The target is a four-helix bundle protein with the sequence: MNKPITKFSNKRKYDLEERTARFAENVIGLVKQIPVNPVNKRIIEQLVGSAGSLGANYCEANEAESKKDFIHKIGICKKETKEAKHWLRLLKVSDHEYELGVEPLSEEAQELLLIFSSINQSAKRKSIENYYLKNSLKIES

The starting design is a 93-residue minibinder with the sequence: SDIDEALNMIASFKDELKENGIKESTSATEDAVDVVLNYLEIDNDDDDDDLNKDIVEIAKALKSLGLYSGAKYLAEKFKDSDLGDALEEVLNQ

The site combines a nonpolar surface, including the target's Phe70, Ile71, Leu114, Ile115 and Ile119, with its positively charged Arg12, Arg19 and Lys67. The binder's first two helices cover the nonpolar part and pair acidic side chains with those charges. All structures and changes in binding described here come from a computer model judging predicted interfaces, not from measurement. Each trial makes swaps in the binder's best sequence so far, called the parent sequence.

Trial 1 makes the swap Asn38→Lys in helix 2, where the asparagine rests against the target's Lys13. The variant is a better predicted binder and becomes the parent sequence. In a shifted pose, the lysine lies against target Phe70 and Asn62 and hydrogen-bonds to the Asn62 backbone. Its length probably helps, offering a hydrocarbon stem to the aromatic ring and an amine to polar groups beyond.

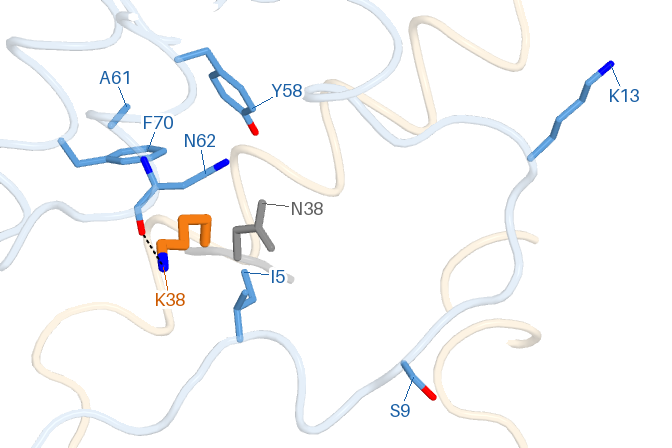
Asn38→Lys near target Asn62 and Phe70, with the old side chain gray, the new one orange and target residues blue. Here and below, any dashes link polar atoms that lie close in one sampled model; the text counts only contacts that most of the models share.

Trial 2 tests Asp31→Trp in helix 2. The aspartate forms salt bridges with target Arg12 and Arg19 and touches Leu16 and Ile115. This design underperforms in silico and is dropped. Tryptophan touches all of these, and target Asp15 too, but has no charge to pair with the arginines. Added bulk seems a poor trade for salt bridges here.

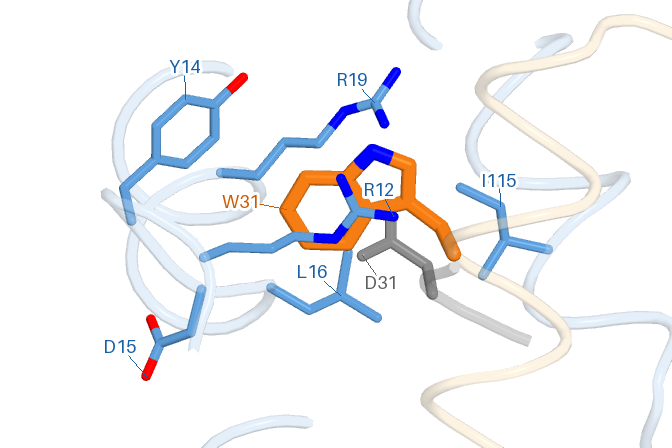
Asp31→Trp among target Arg12, Leu16, Arg19 and Ile115.

Trial 3 combines Glu5→Asp in helix 1 with Tyr39→Phe in helix 2. The glutamate pairs with target Lys124, while the tyrosine sits against target Lys67, Phe70 and Ile71. Predicted binding is about the same, so the parent sequence stays. The shorter aspartate loses its salt bridge, but phenylalanine keeps the tyrosine's contacts, suggesting that the ring matters more than the hydroxyl.

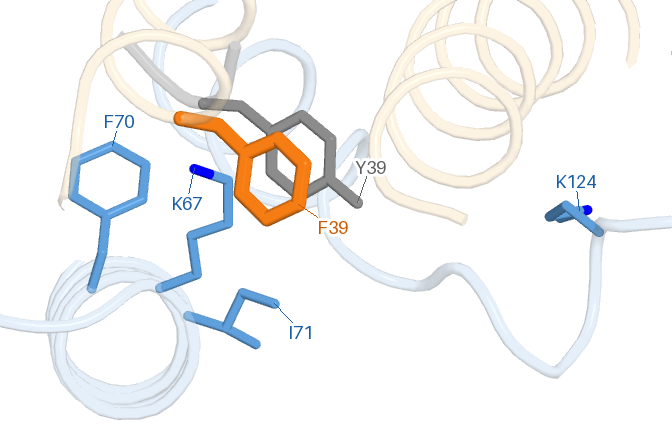
Tyr39→Phe beside target Lys67, Phe70 and Ile71.

In trial 4, Glu41→Asn replaces a helix 2 residue with no steady target contact. There is no clear predicted gain or loss, and the swap is left behind. Asparagine finds no partner either. The pose shifts and binder Lys38 loses its hydrogen bond to the target backbone, so that bond may be dispensable.

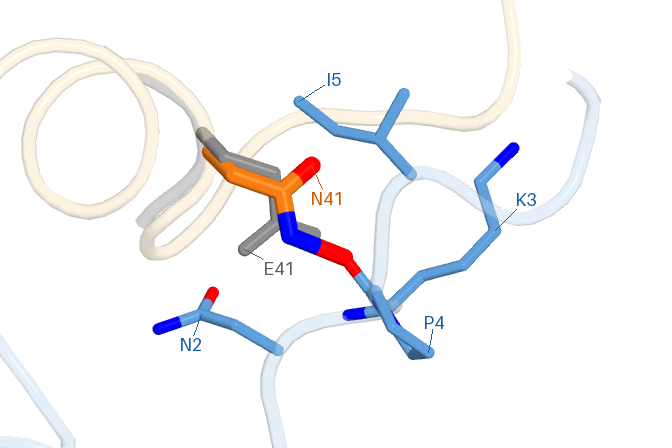
Glu41→Asn, shown with target Lys3, Pro4 and Ile5.

Trial 5 pairs Glu30→Asp with Lys38→Gln, both in helix 2. Glu30 forms a salt bridge with target Arg12, and Lys38 meets target Asn62 and Phe70. The result is expected to be a weaker binder and is discarded. Asp30 no longer holds the arginine, while Gln38 still touches Phe70 and hydrogen-bonds to target Tyr58 and Asn62. The lost bridge, the lost lysine charge or the accompanying shift in pose could be responsible.

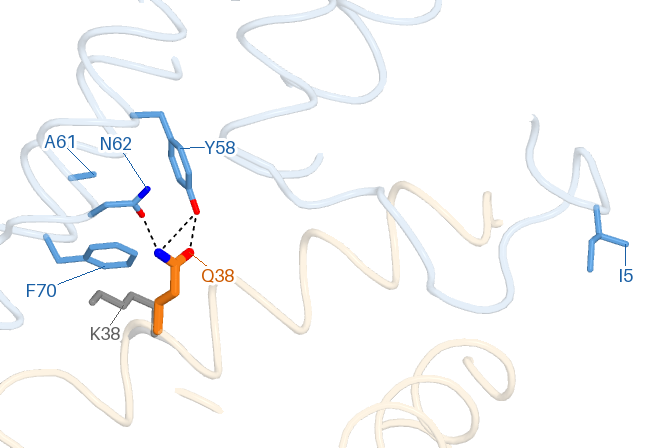
Lys38→Gln near target Tyr58, Asn62 and Phe70.

Trial 6 makes Asp48→Glu in helix 3, where the aspartate grazes target Lys7, and Ser81→Ala at a loop position with no lasting contact. The design performs much like the parent sequence in silico and is not kept. Neither new side chain engages the target, which likely explains the indifference.

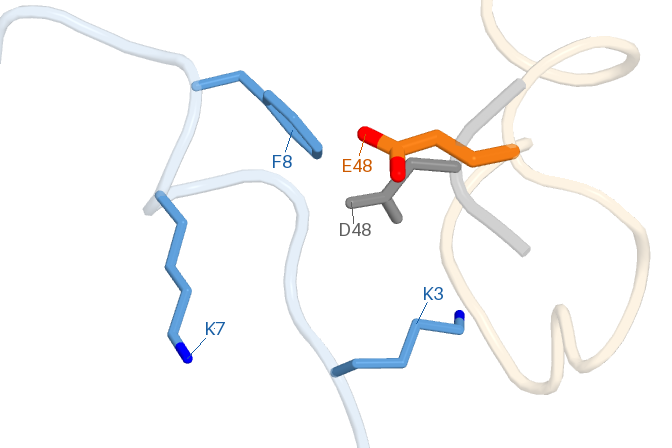
Asp48→Glu, shown with target Lys3, Lys7 and Phe8.

Trial 7 introduces Glu16→Arg in helix 1 and Glu41→Leu in helix 2. Glu16 only brushes target Leu114 and Ser117, and Glu41 has no steady partner. Predicted binding holds level, and neither swap is retained. Arginine settles against target Ser117 and Ser118, and leucine just reaches target Ile5. These contacts apparently add little.

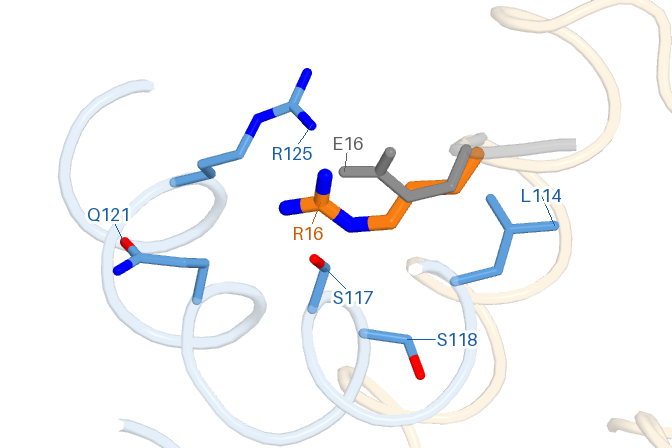
Glu16→Arg near target Leu114, Ser117 and Ser118.

Trial 8 tries Asn8→Tyr in helix 1, where the asparagine hydrogen-bonds to the backbone of target Lys124 and Ile128. The variant is a poorer predicted binder and is set aside. Tyrosine leans on those residues and on target Arg125, but makes neither hydrogen bond. Since the asparagine's contacts here lapse in other trials without penalty, accommodating the large ring may be the greater problem.

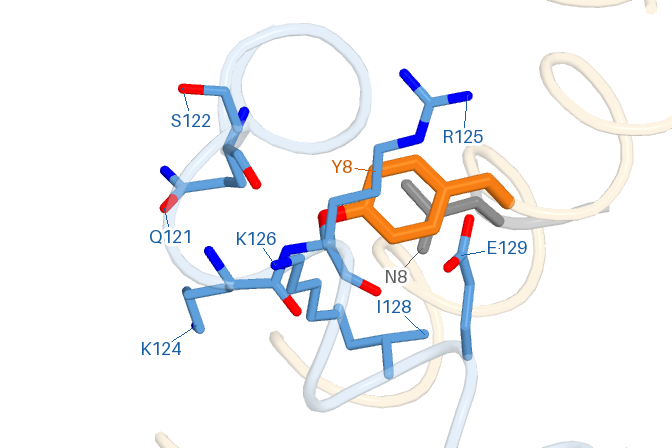
Asn8→Tyr beside target Lys124, Arg125 and Ile128.

Trial 9 joins Ile22→Met, in the loop after helix 1, with Glu30→Ile in helix 2. Ile22 touches target Gln110 and Leu114, and Glu30 pairs with target Arg12. Together the swaps outperform the parent sequence in silico, and both are carried forward. As the pose shifts, methionine keeps the old contacts and adds target Glu111, while Ile30 has no steady partner. The longer, flexible methionine may fit this surface better, though neither swap is tested alone. The salt bridge at position 30 is evidently not essential.

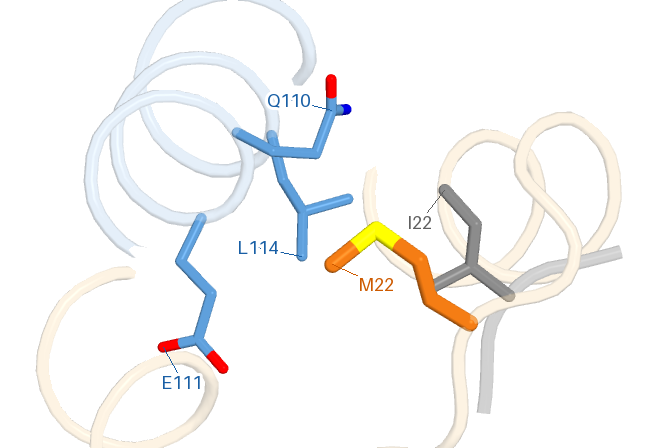
Ile22→Met against target Gln110, Glu111 and Leu114.

Trial 10 makes Asp43→Ser in the loop after helix 2 and Glu76→Asp in helix 4. Asp43 skims target Glu65, and Glu76 makes no stable contact. The prediction hardly moves, leaving the parent sequence in place. Serine hydrogen-bonds to the Glu65 backbone, and Asp76 stays unengaged. A bond at an exposed edge may gain little because water can satisfy the same groups.

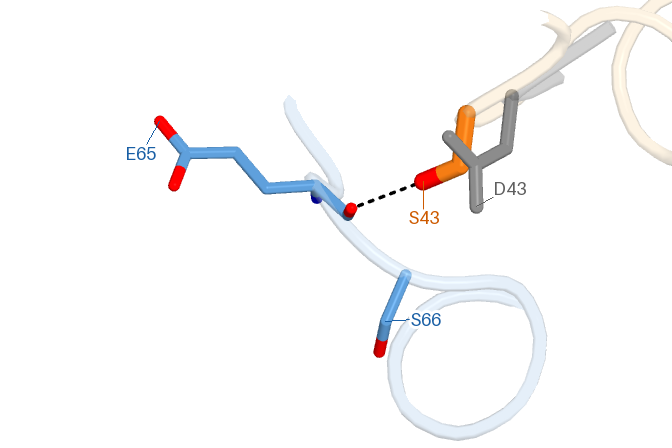
Asp43→Ser beside target Glu65 and Ser66.

Trial 11 tests Asp15→Arg in helix 1 with Lys77→Trp in helix 4. The aspartate lies near the like-charged target Glu129, and the lysine has no steady contact. The variant is neither a better nor a poorer predicted binder and is not adopted. Tryptophan reaches target Phe8, but arginine ends up near target Arg125, probably exchanging one repulsion for another.

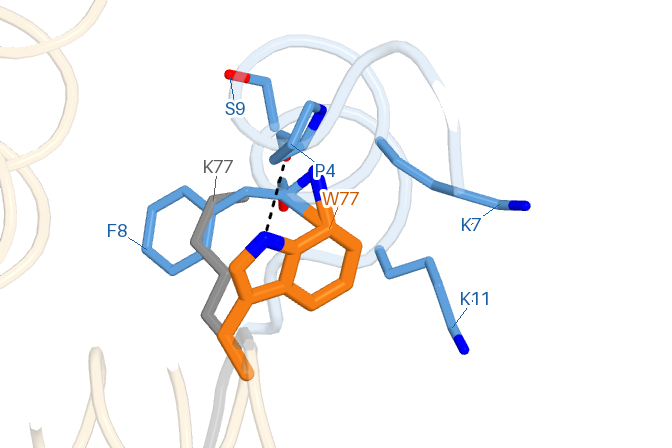
Lys77→Trp near target Phe8, with the old binder laid onto the new pose.

Trial 12 makes Leu40→Phe at the end of helix 2, where the leucine's backbone hydrogen-bonds to target Lys67. The swap brings a large predicted loss and is rejected. Phenylalanine lies against Lys67, but the pose shifts, and the backbone bonds from both binder positions 39 and 40 disappear. Binder Asp2 also loses contact with Lys67, as does binder Lys38 with target Phe70. The ring seems to disrupt the close fit of this helix end, showing how a side chain can matter even where the backbone makes the contact.

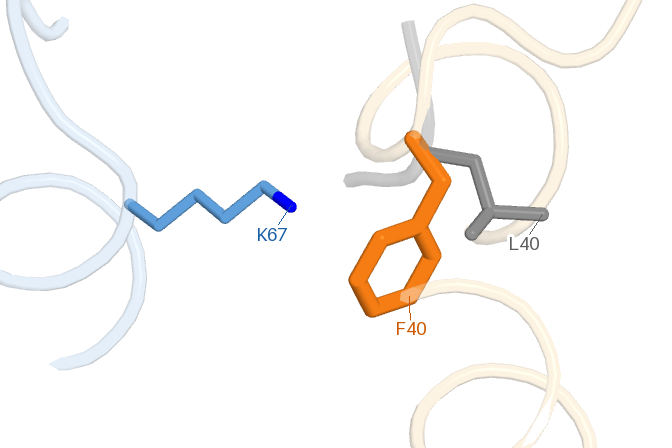
Leu40→Phe next to target Lys67.

Trial 13 combines Ala28→Thr in helix 2 with Ser64→Asn in helix 3. The alanine touches target Ile115, while the serine has no steady contact. This design is expected to be a stronger binder and becomes the parent sequence. Threonine keeps Ile115 and hydrogen-bonds to target Arg19 and Glu111, although binder Ser25 loses its bond to Glu111 in the shifted pose. With a methyl and a hydroxyl, threonine suits a boundary between nonpolar and charged surface. It is the likelier contributor, since Asn64 remains unengaged, but the swaps are not separated.

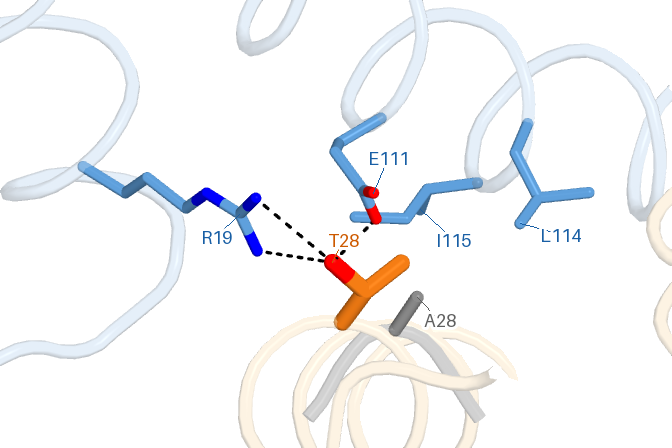
Ala28→Thr among target Arg19, Glu111 and Ile115.

Trial 14 makes Leu17→Glu in helix 1 and Ala32→Val in helix 2. The leucine rests on target Leu114, and the alanine just meets target Ile115. Predicted binding is essentially unchanged, and neither swap is kept. Glutamate still touches Leu114, and valine sits more fully against Ile115. Better packing at one position might offset a charge placed beside nonpolar surface at the other.

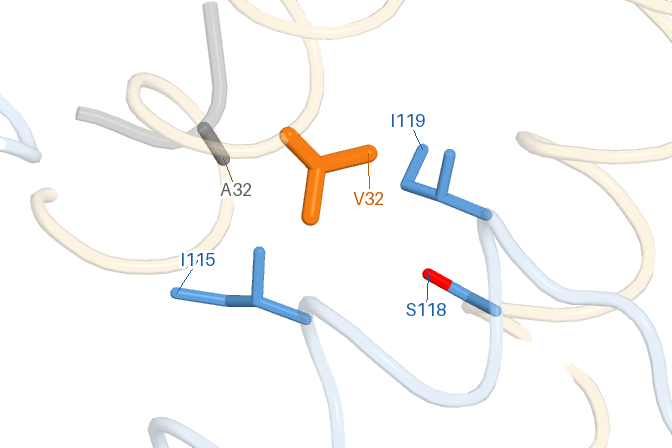
Ala32→Val near target Ile115, Ser118 and Ile119.

Trial 15 tries Asn8→Asp in helix 1, where the asparagine now only grazes target Ser122. The variant matches the parent sequence in silico without replacing it. Aspartate touches target Lys126 and hydrogen-bonds to Asn130, but the shifted pose brings binder Asp15 near target Glu129, a possible offsetting repulsion. Unlike the earlier tyrosine, this similarly sized replacement is tolerated.

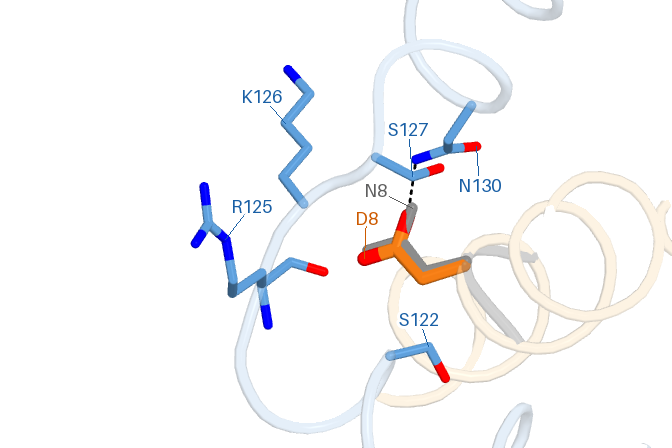
Asn8→Asp near target Ser122, Lys126 and Asn130, with the old binder laid onto the new pose.

Trial 16 pairs Glu5→Ser in helix 1 with Leu83→Phe in helix 5. The glutamate hydrogen-bonds to target Ser122 and forms a salt bridge with Lys126, while the leucine has no steady contact. No appreciable predicted change follows, and the parent sequence stands. Serine barely reaches Ser122, and phenylalanine does not engage the target. As in trial 3, the salt bridge at position 5 appears expendable.

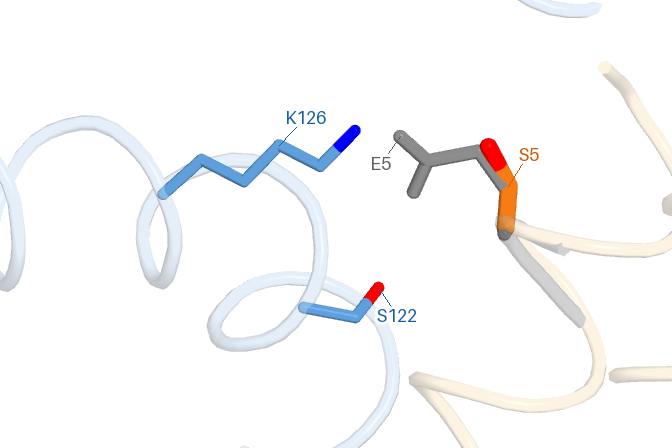
Glu5→Ser beside target Ser122 and Lys126.

Trial 17 makes Asp2→Asn in helix 1 and Asp48→Glu in helix 3. Asp2 forms a salt bridge with target Lys67, and Asp48 has no lasting partner. The design is expected to bind about as well as before and is not taken up. Asparagine still touches Lys67, and Glu48 stays free, so this charge pair also seems optional.

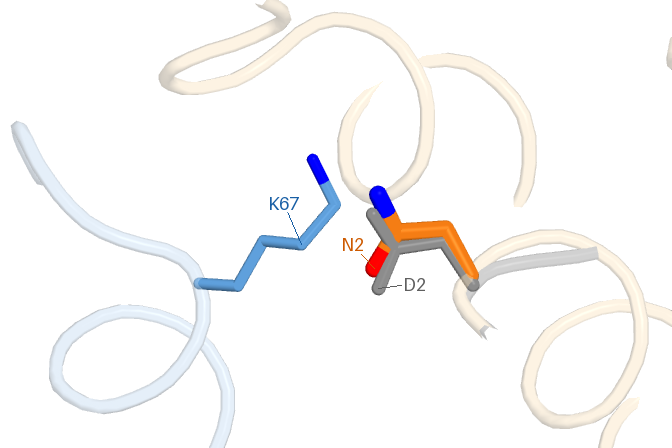
Asp2→Asn next to target Lys67, with the old binder laid onto the new pose.

Trial 18 tests Glu16→Asn in helix 1 with Ile30→Trp in helix 2. The glutamate hydrogen-bonds to target Ser117, and the isoleucine now touches target Arg12. The pair is neutral in silico and is not retained. Asparagine gives up the bond and meets target Leu114, while tryptophan stays against Arg12. Both positions appear permissive.

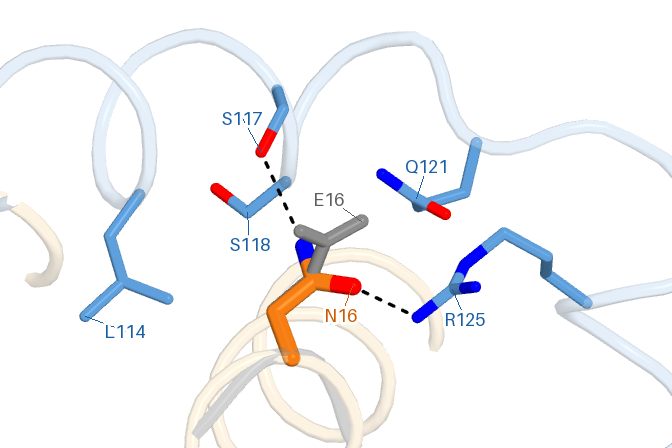
Glu16→Asn near target Leu114 and Ser117, with the old binder laid onto the new pose.

Trial 19 makes two loop swaps, Met22→Gly and Ile42→Glu. The methionine covers target Gln110, Glu111 and Leu114, and the isoleucine lies against target Ser66, Lys67 and Phe70. The outcome is a predicted loss, and both swaps are dropped. Glycine makes no steady contact. Glutamate keeps the backbone bond to Lys67 and gains a bond to the Ser66 backbone, but leaves Phe70. Either loss of nonpolar packing could explain the result.

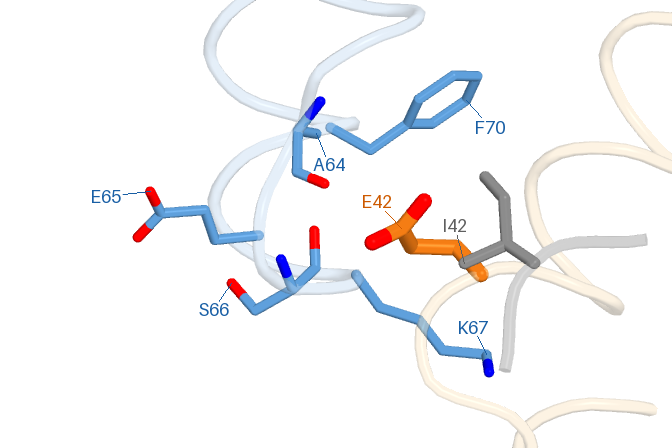
Ile42→Glu among target Ala64, Ser66, Lys67 and Phe70.

The best design overall comes from trial 13 and carries Ile22→Met, Ala28→Thr, Glu30→Ile, Asn38→Lys and Ser64→Asn. It is a far better predicted binder than the starting design, and its interface is modelled with confidence.

Its sequence is: SDIDEALNMIASFKDELKENGMKESTSTTIDAVDVVLKYLEIDNDDDDDDLNKDIVEIAKALKNLGLYSGAKYLAEKFKDSDLGDALEEVLNQ

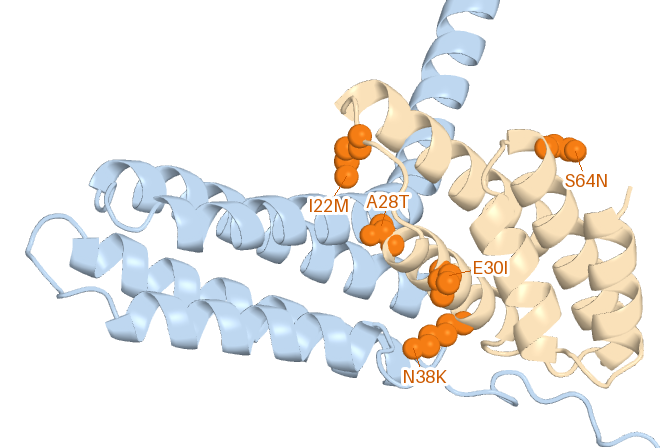
The final complex, with the target pale blue, the binder pale orange and side chains that differ from the start as orange spheres.

For this target, the predictions favor a nonpolar center bordered by well-matched polar groups. The binder's Met9, Phe13 and Val35 cover target Leu114 and Ile119, and its Val35, Tyr39 and Ile42 gather around target Phe70. Binder position 38 does best with lysine among the residues tried, position 39 accepts either tyrosine or phenylalanine, and leucine at 40 preserves the backbone bonds to target Lys67. An acidic residue at binder position 31 suits target Arg12 and Arg19. Methionine at 22 and threonine at 28 appear to suit the surface around target Glu111, though each arrives with a companion swap.

The predictions disfavor large aromatic side chains at binder positions 8, 31 and especially 40, as well as removing the nonpolar side chains at 22 and 42 together. Adding or removing peripheral contacts at positions 2, 5, 16, 43 and 77 changes predicted binding little, so the favored designs are those that preserve the central packing, the charge pairing at position 31 and the fit at the end of helix 2.